Student: The target is a DUF3006 domain-containing protein from Carnobacterium.

Target sequence: MKMVLEEIEGDLARFIPDEGASFHVKKSLLPEKYQIGEVYEVTISEGQVSMIEPLKEETQERLAKMRQKRKKLLNKRKK

Starting minibinder: PSEEEIERALDKLLMIMLSKYENDEEILERFLDFINRAVGLEDEEIADVILEIEKAQSRRELIKLIRKLNRLVRKKEPNFDFSELIAEVLGQ

Backbone model:
Amino acid sequence: MKMVLEEIEGDLARFIPDEGASFHVKKSLLPEKYQIGEVYEVTISEGQVSMIEPLKEETQERLAKMRQKRKKLLNKRKK
Amino acid sequence: PSEEEIERALDKLLMIMLSKYENDEEILERFLDFINRAVGLEDEEIADVILEIEKAQSRRELIKLIRKLNRLVRKKEPNFDFSELIAEVLGQ
């Protein structure tokens, strides 16, 4: 499942899935070079998180979309 | 700070807002308008707060910085008050 890393607080990391409610995982399950705001592939096996892997291409695609939207609004206001 | 440094600092915030409000175009546009106005003031204090947002890890820290950003925008441009938007976004 694709999820965005929203925050780290204490031993817990909060993820926002593309579908469903936010949930927490133990920070120790994150890759060492995690970044808040990145998209991750989260694999659940037998009701437990078994893997968290960064989706760098997906992150860049979503970010490009948001940057374009922001700049379109900026240009619209200059008129 | 350079324009590129500001853009990278905003990347985190943009991704979080997209993930929470993907289906609410009005909230996304109002938030992007807030960001554009803050950046457009070309204020050193505002730029410093934006750079601090990149380093924030907790929701509490992020909320504190976003509220500070709104206070600085209101100080410079009293007609631009995003307090209602920010309360709506951060209350979820």
């Amino acid at each position: 499942m694709k999820m965005v890393l929203e925050e780290i607080e204490g031993d817990l990391a909060r993820f926002i899935p593309d579908e469903g409610a936010s949930f927490h995982v133990k920070k120790s399950l994150l890759p060492e070079k995690y970044q808040i705001g990145e998209v991750y592939e989260v694999t659940i096996s037998e009701g437990q998180v078994s893997m968290i892997e960064p989706l760098k291409e997906e992150t860049q695609e979503r970010l490009a979309k948001m940057r374009q939207k922001r700049k379109k609004l900026l240009n619209k206001r200059k008129k | 700070p350079s324009e590129e440094e500001i853009e990278r600092a905003l990347d985190k915030l943009l991704m979080i807002m997209l993930s929470k409000y993907e289906n609410d175009e009005e909230i996304l546009e109002r938030f992007l308008d807030f960001i554009n106005r803050a950046v457009g003031l070309e204020d050193e204090e505002i730029a410093d707060v934006i750079l601090e947002i990149e380093k924030a890890q907790s929701r509490r820290e992020l909320i504190k910085l976003i509220r500070k950003l709104n206070r600085l925008v209101r100080k410079k441009e009293p007609n631009f008050d995003f307090s209602e938007l920010i309360a709506e976004v951060l209350g979820q």

Every structure and binding outcome here is predicted, and none is measured. What is the verdict on the first round, E7D+S19R in the binder?

Tutor: Predicted to be strongly detrimental. Originally, binder E7 forms a salt bridge with target R70, and binder S19 rests against V4 and I16 on the target's strands. The variant has no reliable docked position, so its contacts cannot be read. A long, charged arginine may fit that hydrophobic patch poorly, but this round cannot separate the substitutions. The starting design remains the running best.

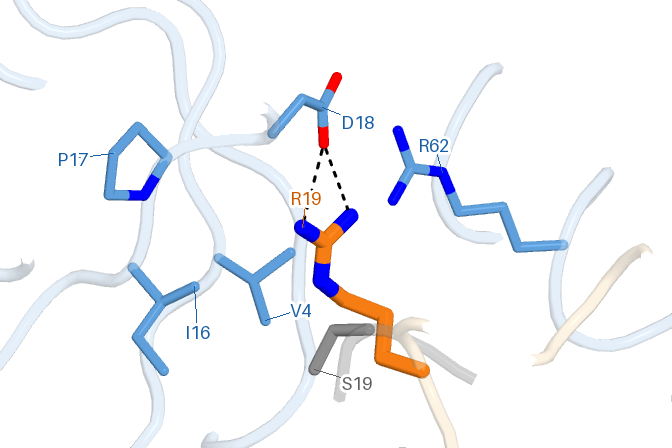
S19R near target V4, I16, P17, D18 and R62, with the old side chain gray, the new one orange and target residues blue. Only one of the repeated predictions is pictured each time, with dashes for its possible hydrogen bonds; the text follows the consensus of the predictions, so the two can differ.

Student: Would you expect L18N to destabilise the complex?

Tutor: No, the complex is predicted to be stabilised. In the binder's first helix, L18 lies against R62 and M66 of the target's helix. Asparagine keeps only M66, while binder L14 gains contact with target L63. Perhaps a polar residue suits this spot beside a charged arginine, though the contacts do not settle it. L18N joins the running best.

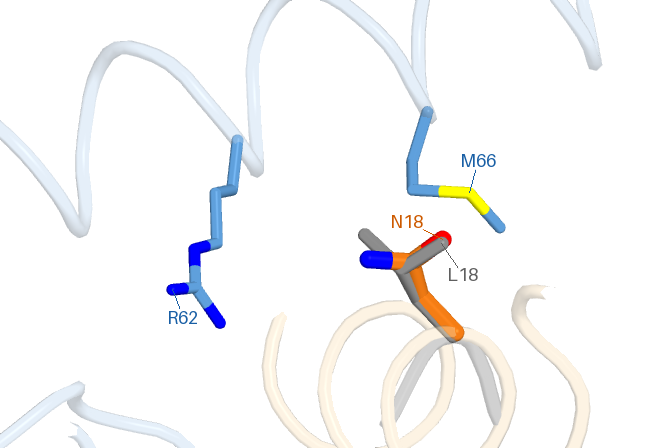
L18N with target R62 and M66.

Student: How would you rate S19A+S58T?

Tutor: Beneficial, according to the prediction. Alanine keeps serine's contacts with target V4 and I16. In a binder loop, S58 only grazes the target, whereas threonine settles against target E9. Alanine favors helices and suits nonpolar neighbors, and threonine offers an extra methyl group, so either could contribute. Both are carried forward.

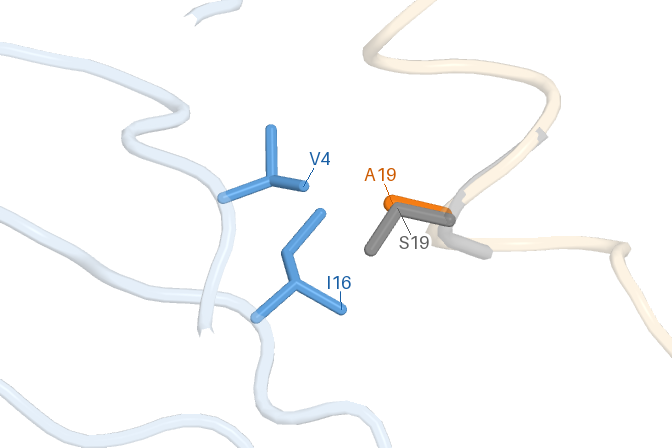
S19A with target V4 and I16.

Student: True or false: E7N+R59K would outperform the running best.

Tutor: False, they are predicted to roughly tie. At binder position 7, the salt bridge to target R70 becomes a hydrogen bond. In the binder's fourth helix, K59 loses arginine's salt bridge to target E6, but keeps the backbone hydrogen bond to target E7 and stays near the like-charged R14. Neither salt bridge seems essential. The running best stands.

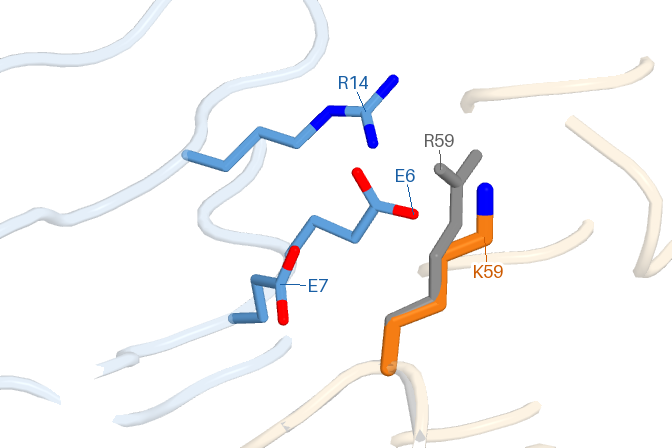
R59K with target E6, E7 and R14.

Student: Does K20A+E22A improve or worsen binding?

Tutor: Neither; the prediction looks neutral. Binder K20 pairs with target E6 and leans on target I16, while alanine merely brushes I16. In the adjoining loop, E22A removes a negative charge near target D18. Lost attraction and relieved repulsion may cancel, or both may matter little. Neither substitution is kept.

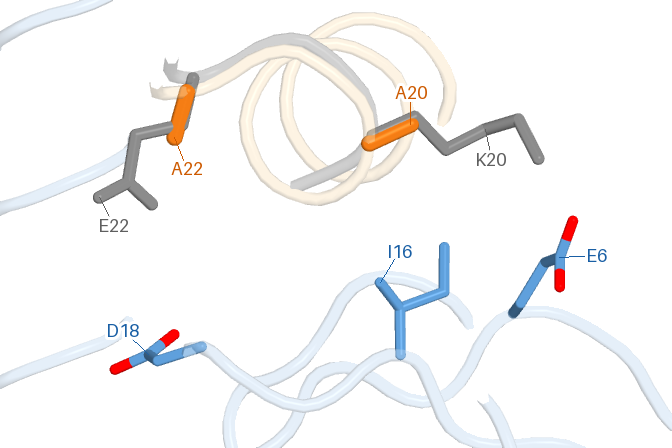
K20A+E22A with target E6, I16 and D18.

Student: What is the verdict on E25Q+N36S?

Tutor: Detrimental, as modelled. Both sit in the binder's second helix. Q25 trades a salt bridge with target K69 for a hydrogen bond. N36 hydrogen-bonds to target R70, including its backbone, and nestles against R70 and L74; serine retains only the L74 contact. It may be too short to reach R70, although either substitution could carry the cost. Both are dropped.

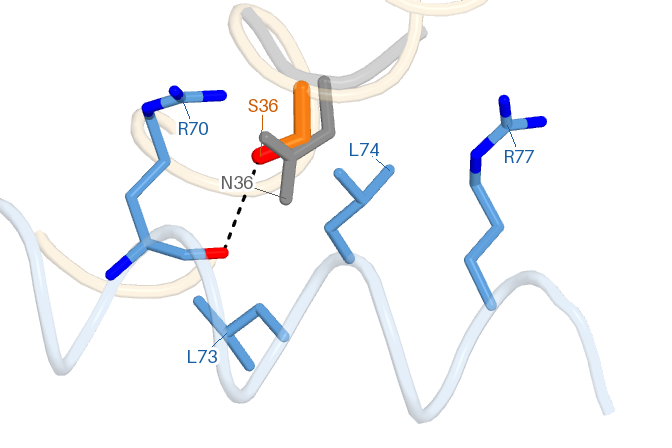
N36S with target R70, L73, L74 and R77.

Student: Would you expect L14Y to destabilise the complex?

Tutor: Yes, the model suggests it does. Binder L14 sits against the hydrophobic L63 and M66 of the target. Tyrosine keeps M66 but leaves L63, reaching R67 and hydrogen-bonding to R70. The new contacts apparently cannot replace leucine's compact, nonpolar fit, so leucine stays.

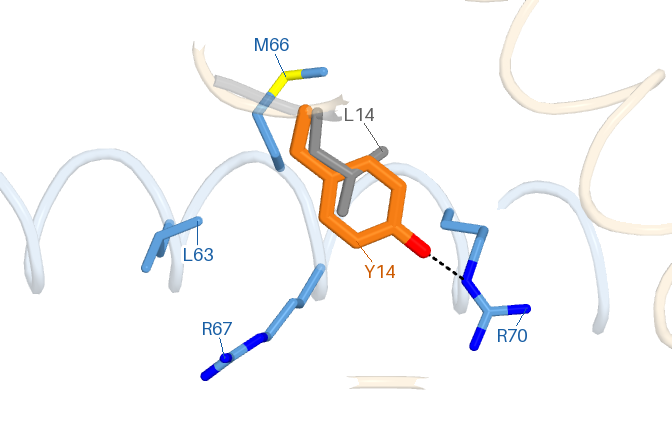
L14Y with target L63, M66, R67 and R70.

Student: How would you rate A56I?

Tutor: Most likely neutral for predicted binding. This binder loop residue only skims target I36, whether it is alanine or isoleucine. The added hydrophobic bulk finds nothing more to grip, and it is not kept.

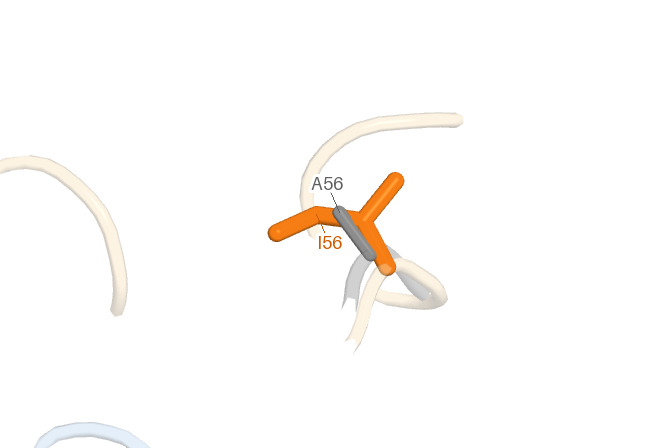
A56I, with no target residue close enough to be drawn.

Student: True or false: E22N would outperform the running best.

Tutor: False, the computed result is about a tie. Asparagine removes the binder's negative charge near target D18 and makes only glancing contact with it. That repulsion seems to cost little, and the running best is unchanged.

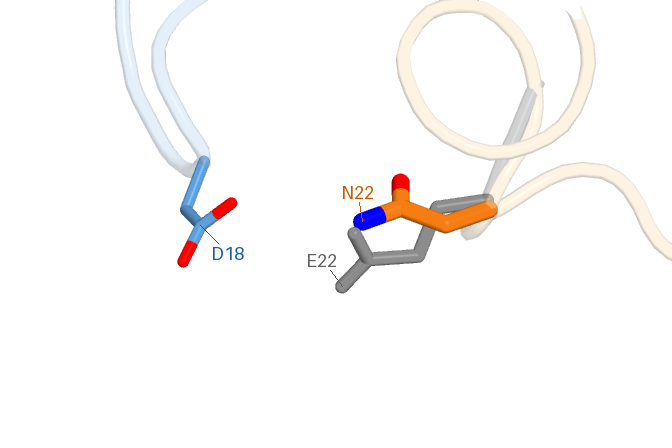
E22N with target D18.

Student: Does L14E improve or worsen binding?

Tutor: It worsens predicted binding. Glutamate forms a salt bridge with target R70 but gives up leucine's contacts with L63 and M66. Binder I35 gains contact with R70, while binder M15 loses target T59. As with tyrosine, a polar bond to R70 seems a poor exchange for covering the hydrophobic patch. Leucine stays again.

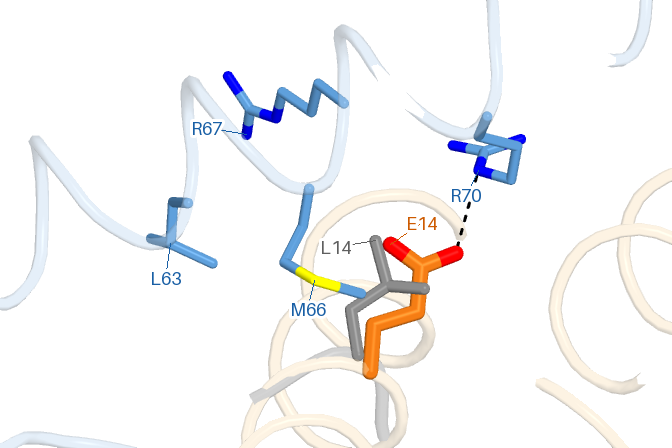
L14E with target L63, M66, R67 and R70.

Student: What is the verdict on I35Y?

Tutor: Strongly detrimental in the prediction. I35, in the binder's second helix, hardly reaches target R70, and tyrosine makes no lasting target contact. Elsewhere, binder L10 gains R70 and binder E22 moves off target D18, but binder M15 loses T59 and binder L32 loses M66. The bulky ring may disturb how the binder's helices fit together. It is discarded.

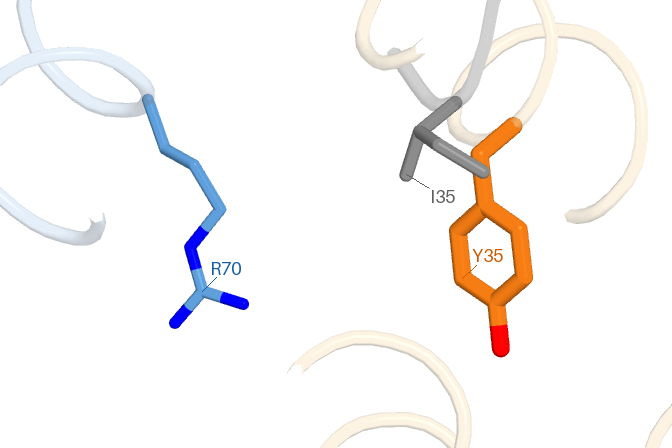
I35Y with target R70.

Student: Would you expect D11Y+L32Y to destabilise the complex?

Tutor: Yes, the predicted loss is large. Binder Y11 still touches target L63, but replaces aspartate's salt bridge to R67 with packing and a hydrogen bond. Binder L32 spans target M66, K69, R70 and L73, whereas tyrosine holds only K69 and L73. Binder E7 picks up R67 and binder M15 picks up M66, without rescuing the design. The rings may be too large against this helix, though neither can be blamed individually. Neither is kept.

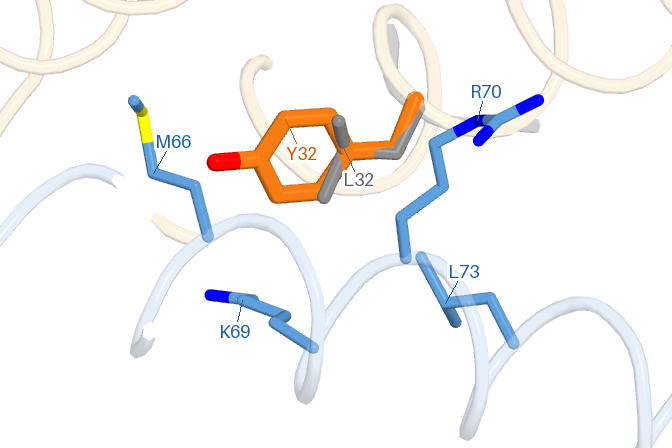
L32Y with target M66, K69, R70 and L73.

Student: How would you rate N18D+N36H?

Tutor: Very harmful, by the prediction. Binder D18 still touches target M66. Binder H36 lies against L74 and R77, losing asparagine's hydrogen bonds to R70. Binder L14 also loses M66 and M15 loses T59, while R59 gains target R14. Losing the R70 bonds echoes the serine variant, but the new charge at 18 could also hurt. Both asparagines stay.

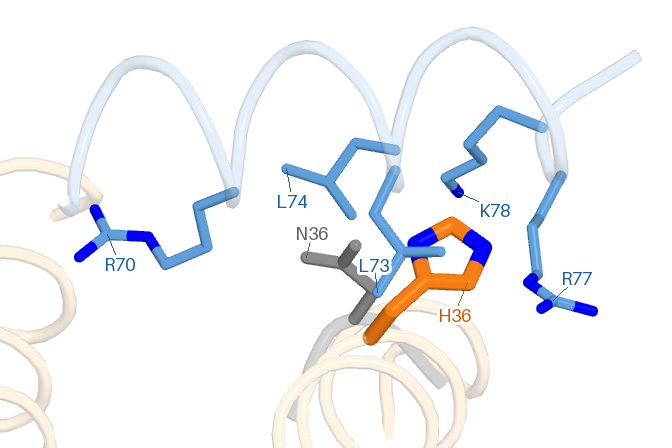
N36H with target R70, L73, L74, R77 and K78.

Student: True or false: E7M+E22D would outperform the running best.

Tutor: False, they are expected to be about level. Binder M7 lies along target R70 instead of forming a salt bridge, and binder D22 has no persistent target contact. Both positions again look tolerant, and the running best stands.

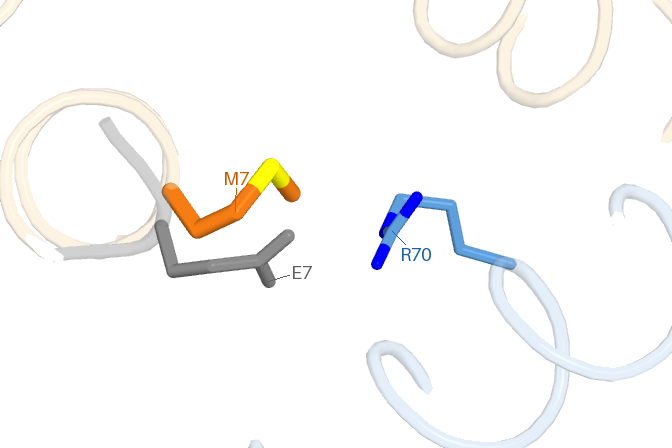
E7M with target R70.

Student: Does E7D+E25R improve or worsen binding?

Tutor: Neither; it is modelled as neutral and is not kept. Binder D7 retains the salt bridge to target R70 and also reaches K71. Binder R25 loses glutamate's pairing with K69 and finds no steady partner. These effects could offset each other. Still, their tolerance here points toward S19R in the first round and N36S in the E25Q+N36S round as the likelier causes of those losses.

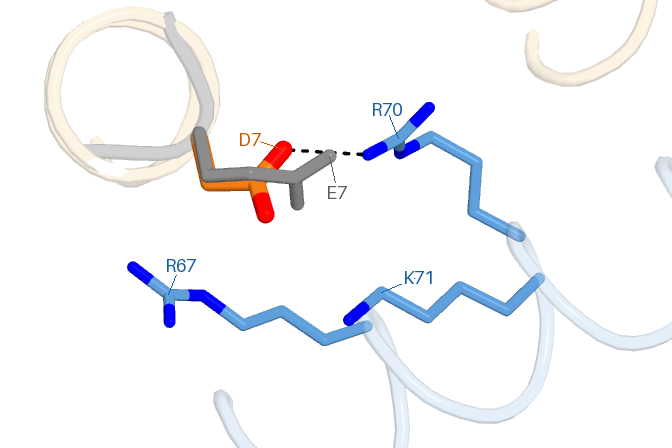
E7D with target R67, R70 and K71.

Student: What is the verdict on N36E+R59K?

Tutor: Predicted to be strongly detrimental. Binder E36 forms a salt bridge with target R70, but loses the hydrogen bond to its backbone and the contact with L74. K59 again gives up target E6. Binder E7 also loses R70, M15 loses T59 and E29 loses L73. Since R59K is tolerated alongside E7N, N36E is the likelier cause: asparagine's amide can donate a hydrogen bond to a backbone carbonyl, and a carboxylate cannot. Both substitutions are dropped.

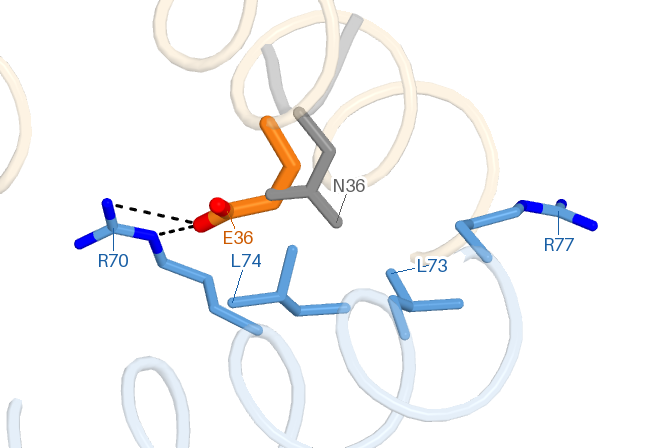
N36E with target R70, L73, L74 and R77.

Student: Would you expect N18H to destabilise the complex?

Tutor: No, predicted stability stays about the same. Histidine touches both target R62 and M66, as leucine originally does, and binder L14 gains target R67. So asparagine's advantage over leucine probably owes more to polarity than to avoiding R62. N18 stays.

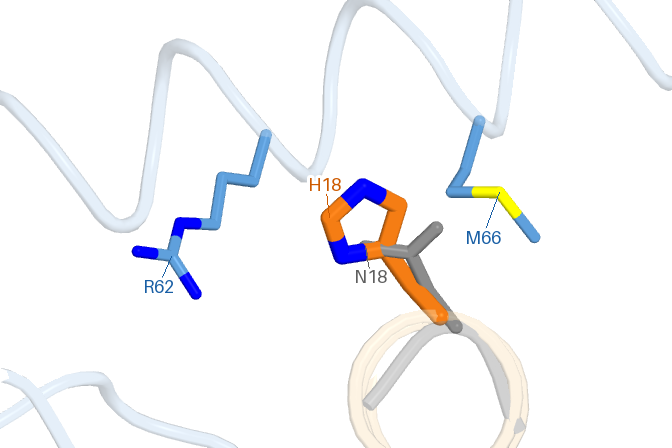
N18H with target R62 and M66.

Student: How would you rate R37K+I63G?

Tutor: Beneficial, the prediction suggests. Binder R37 presses against the like-charged target R77, while lysine makes no stable contact, which may ease repulsion. Position 63, in the binder's fourth helix, has no regular target contact before or after. Nearby, binder R59 now packs against target E6, E7 and R14. Glycine might let that helix settle differently, but the credit cannot be divided. Both join the running best.

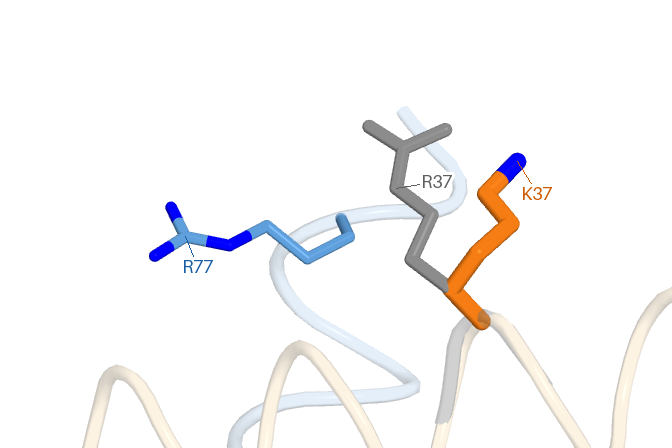
R37K with target R77.

Student: Which design is best overall?

Tutor: The one carrying L18N+S19A+R37K+S58T+I63G. It is predicted to bind far better than the start, with a confidently modelled interface.

Final sequence: PSEEEIERALDKLLMIMNAKYENDEEILERFLDFINKAVGLEDEEIADVILEIEKAQTRRELGKLIRKLNRLVRKKEPNFDFSELIAEVLGQ

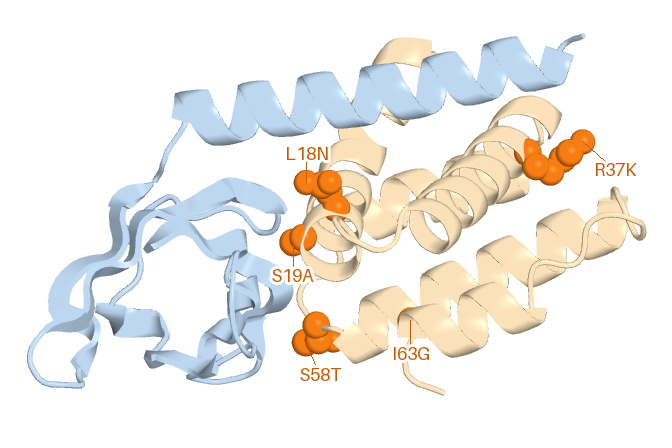
The final complex, with the target pale blue, the binder pale orange and side chains that differ from the start as orange spheres.

Student: What does this target want from a binder?

Tutor: Along the target's helix, the predictions favor aliphatic side chains: binder L14 and L32 against M66, L32 also against L73, and M15 against L63. They favor asparagine at binder 36, hydrogen-bonding to target R70, and a neutral polar residue, asparagine or histidine, at 18. Binder D11 and D33 pair with target R67 and R77, though neither is changed on its own.

Against the target's strands, the favored design has a small alanine at 19 on V4 and I16, threonine at 58 on E9, and backbone hydrogen bonds from binder Q57 and R59 to target I8 and E7. Binder positions 7, 22 and 56 look forgiving.

The predictions argue against tyrosine or glutamate at 14 and tyrosine at 35. Less certainly, because they come from paired substitutions, they disfavor arginine at 19 or 37, tyrosines at 11 and 32 together, and replacing N36. Above all, they favor keeping the hydrophobic fit and the hydrogen bond to R70's backbone over trading either for a new salt bridge.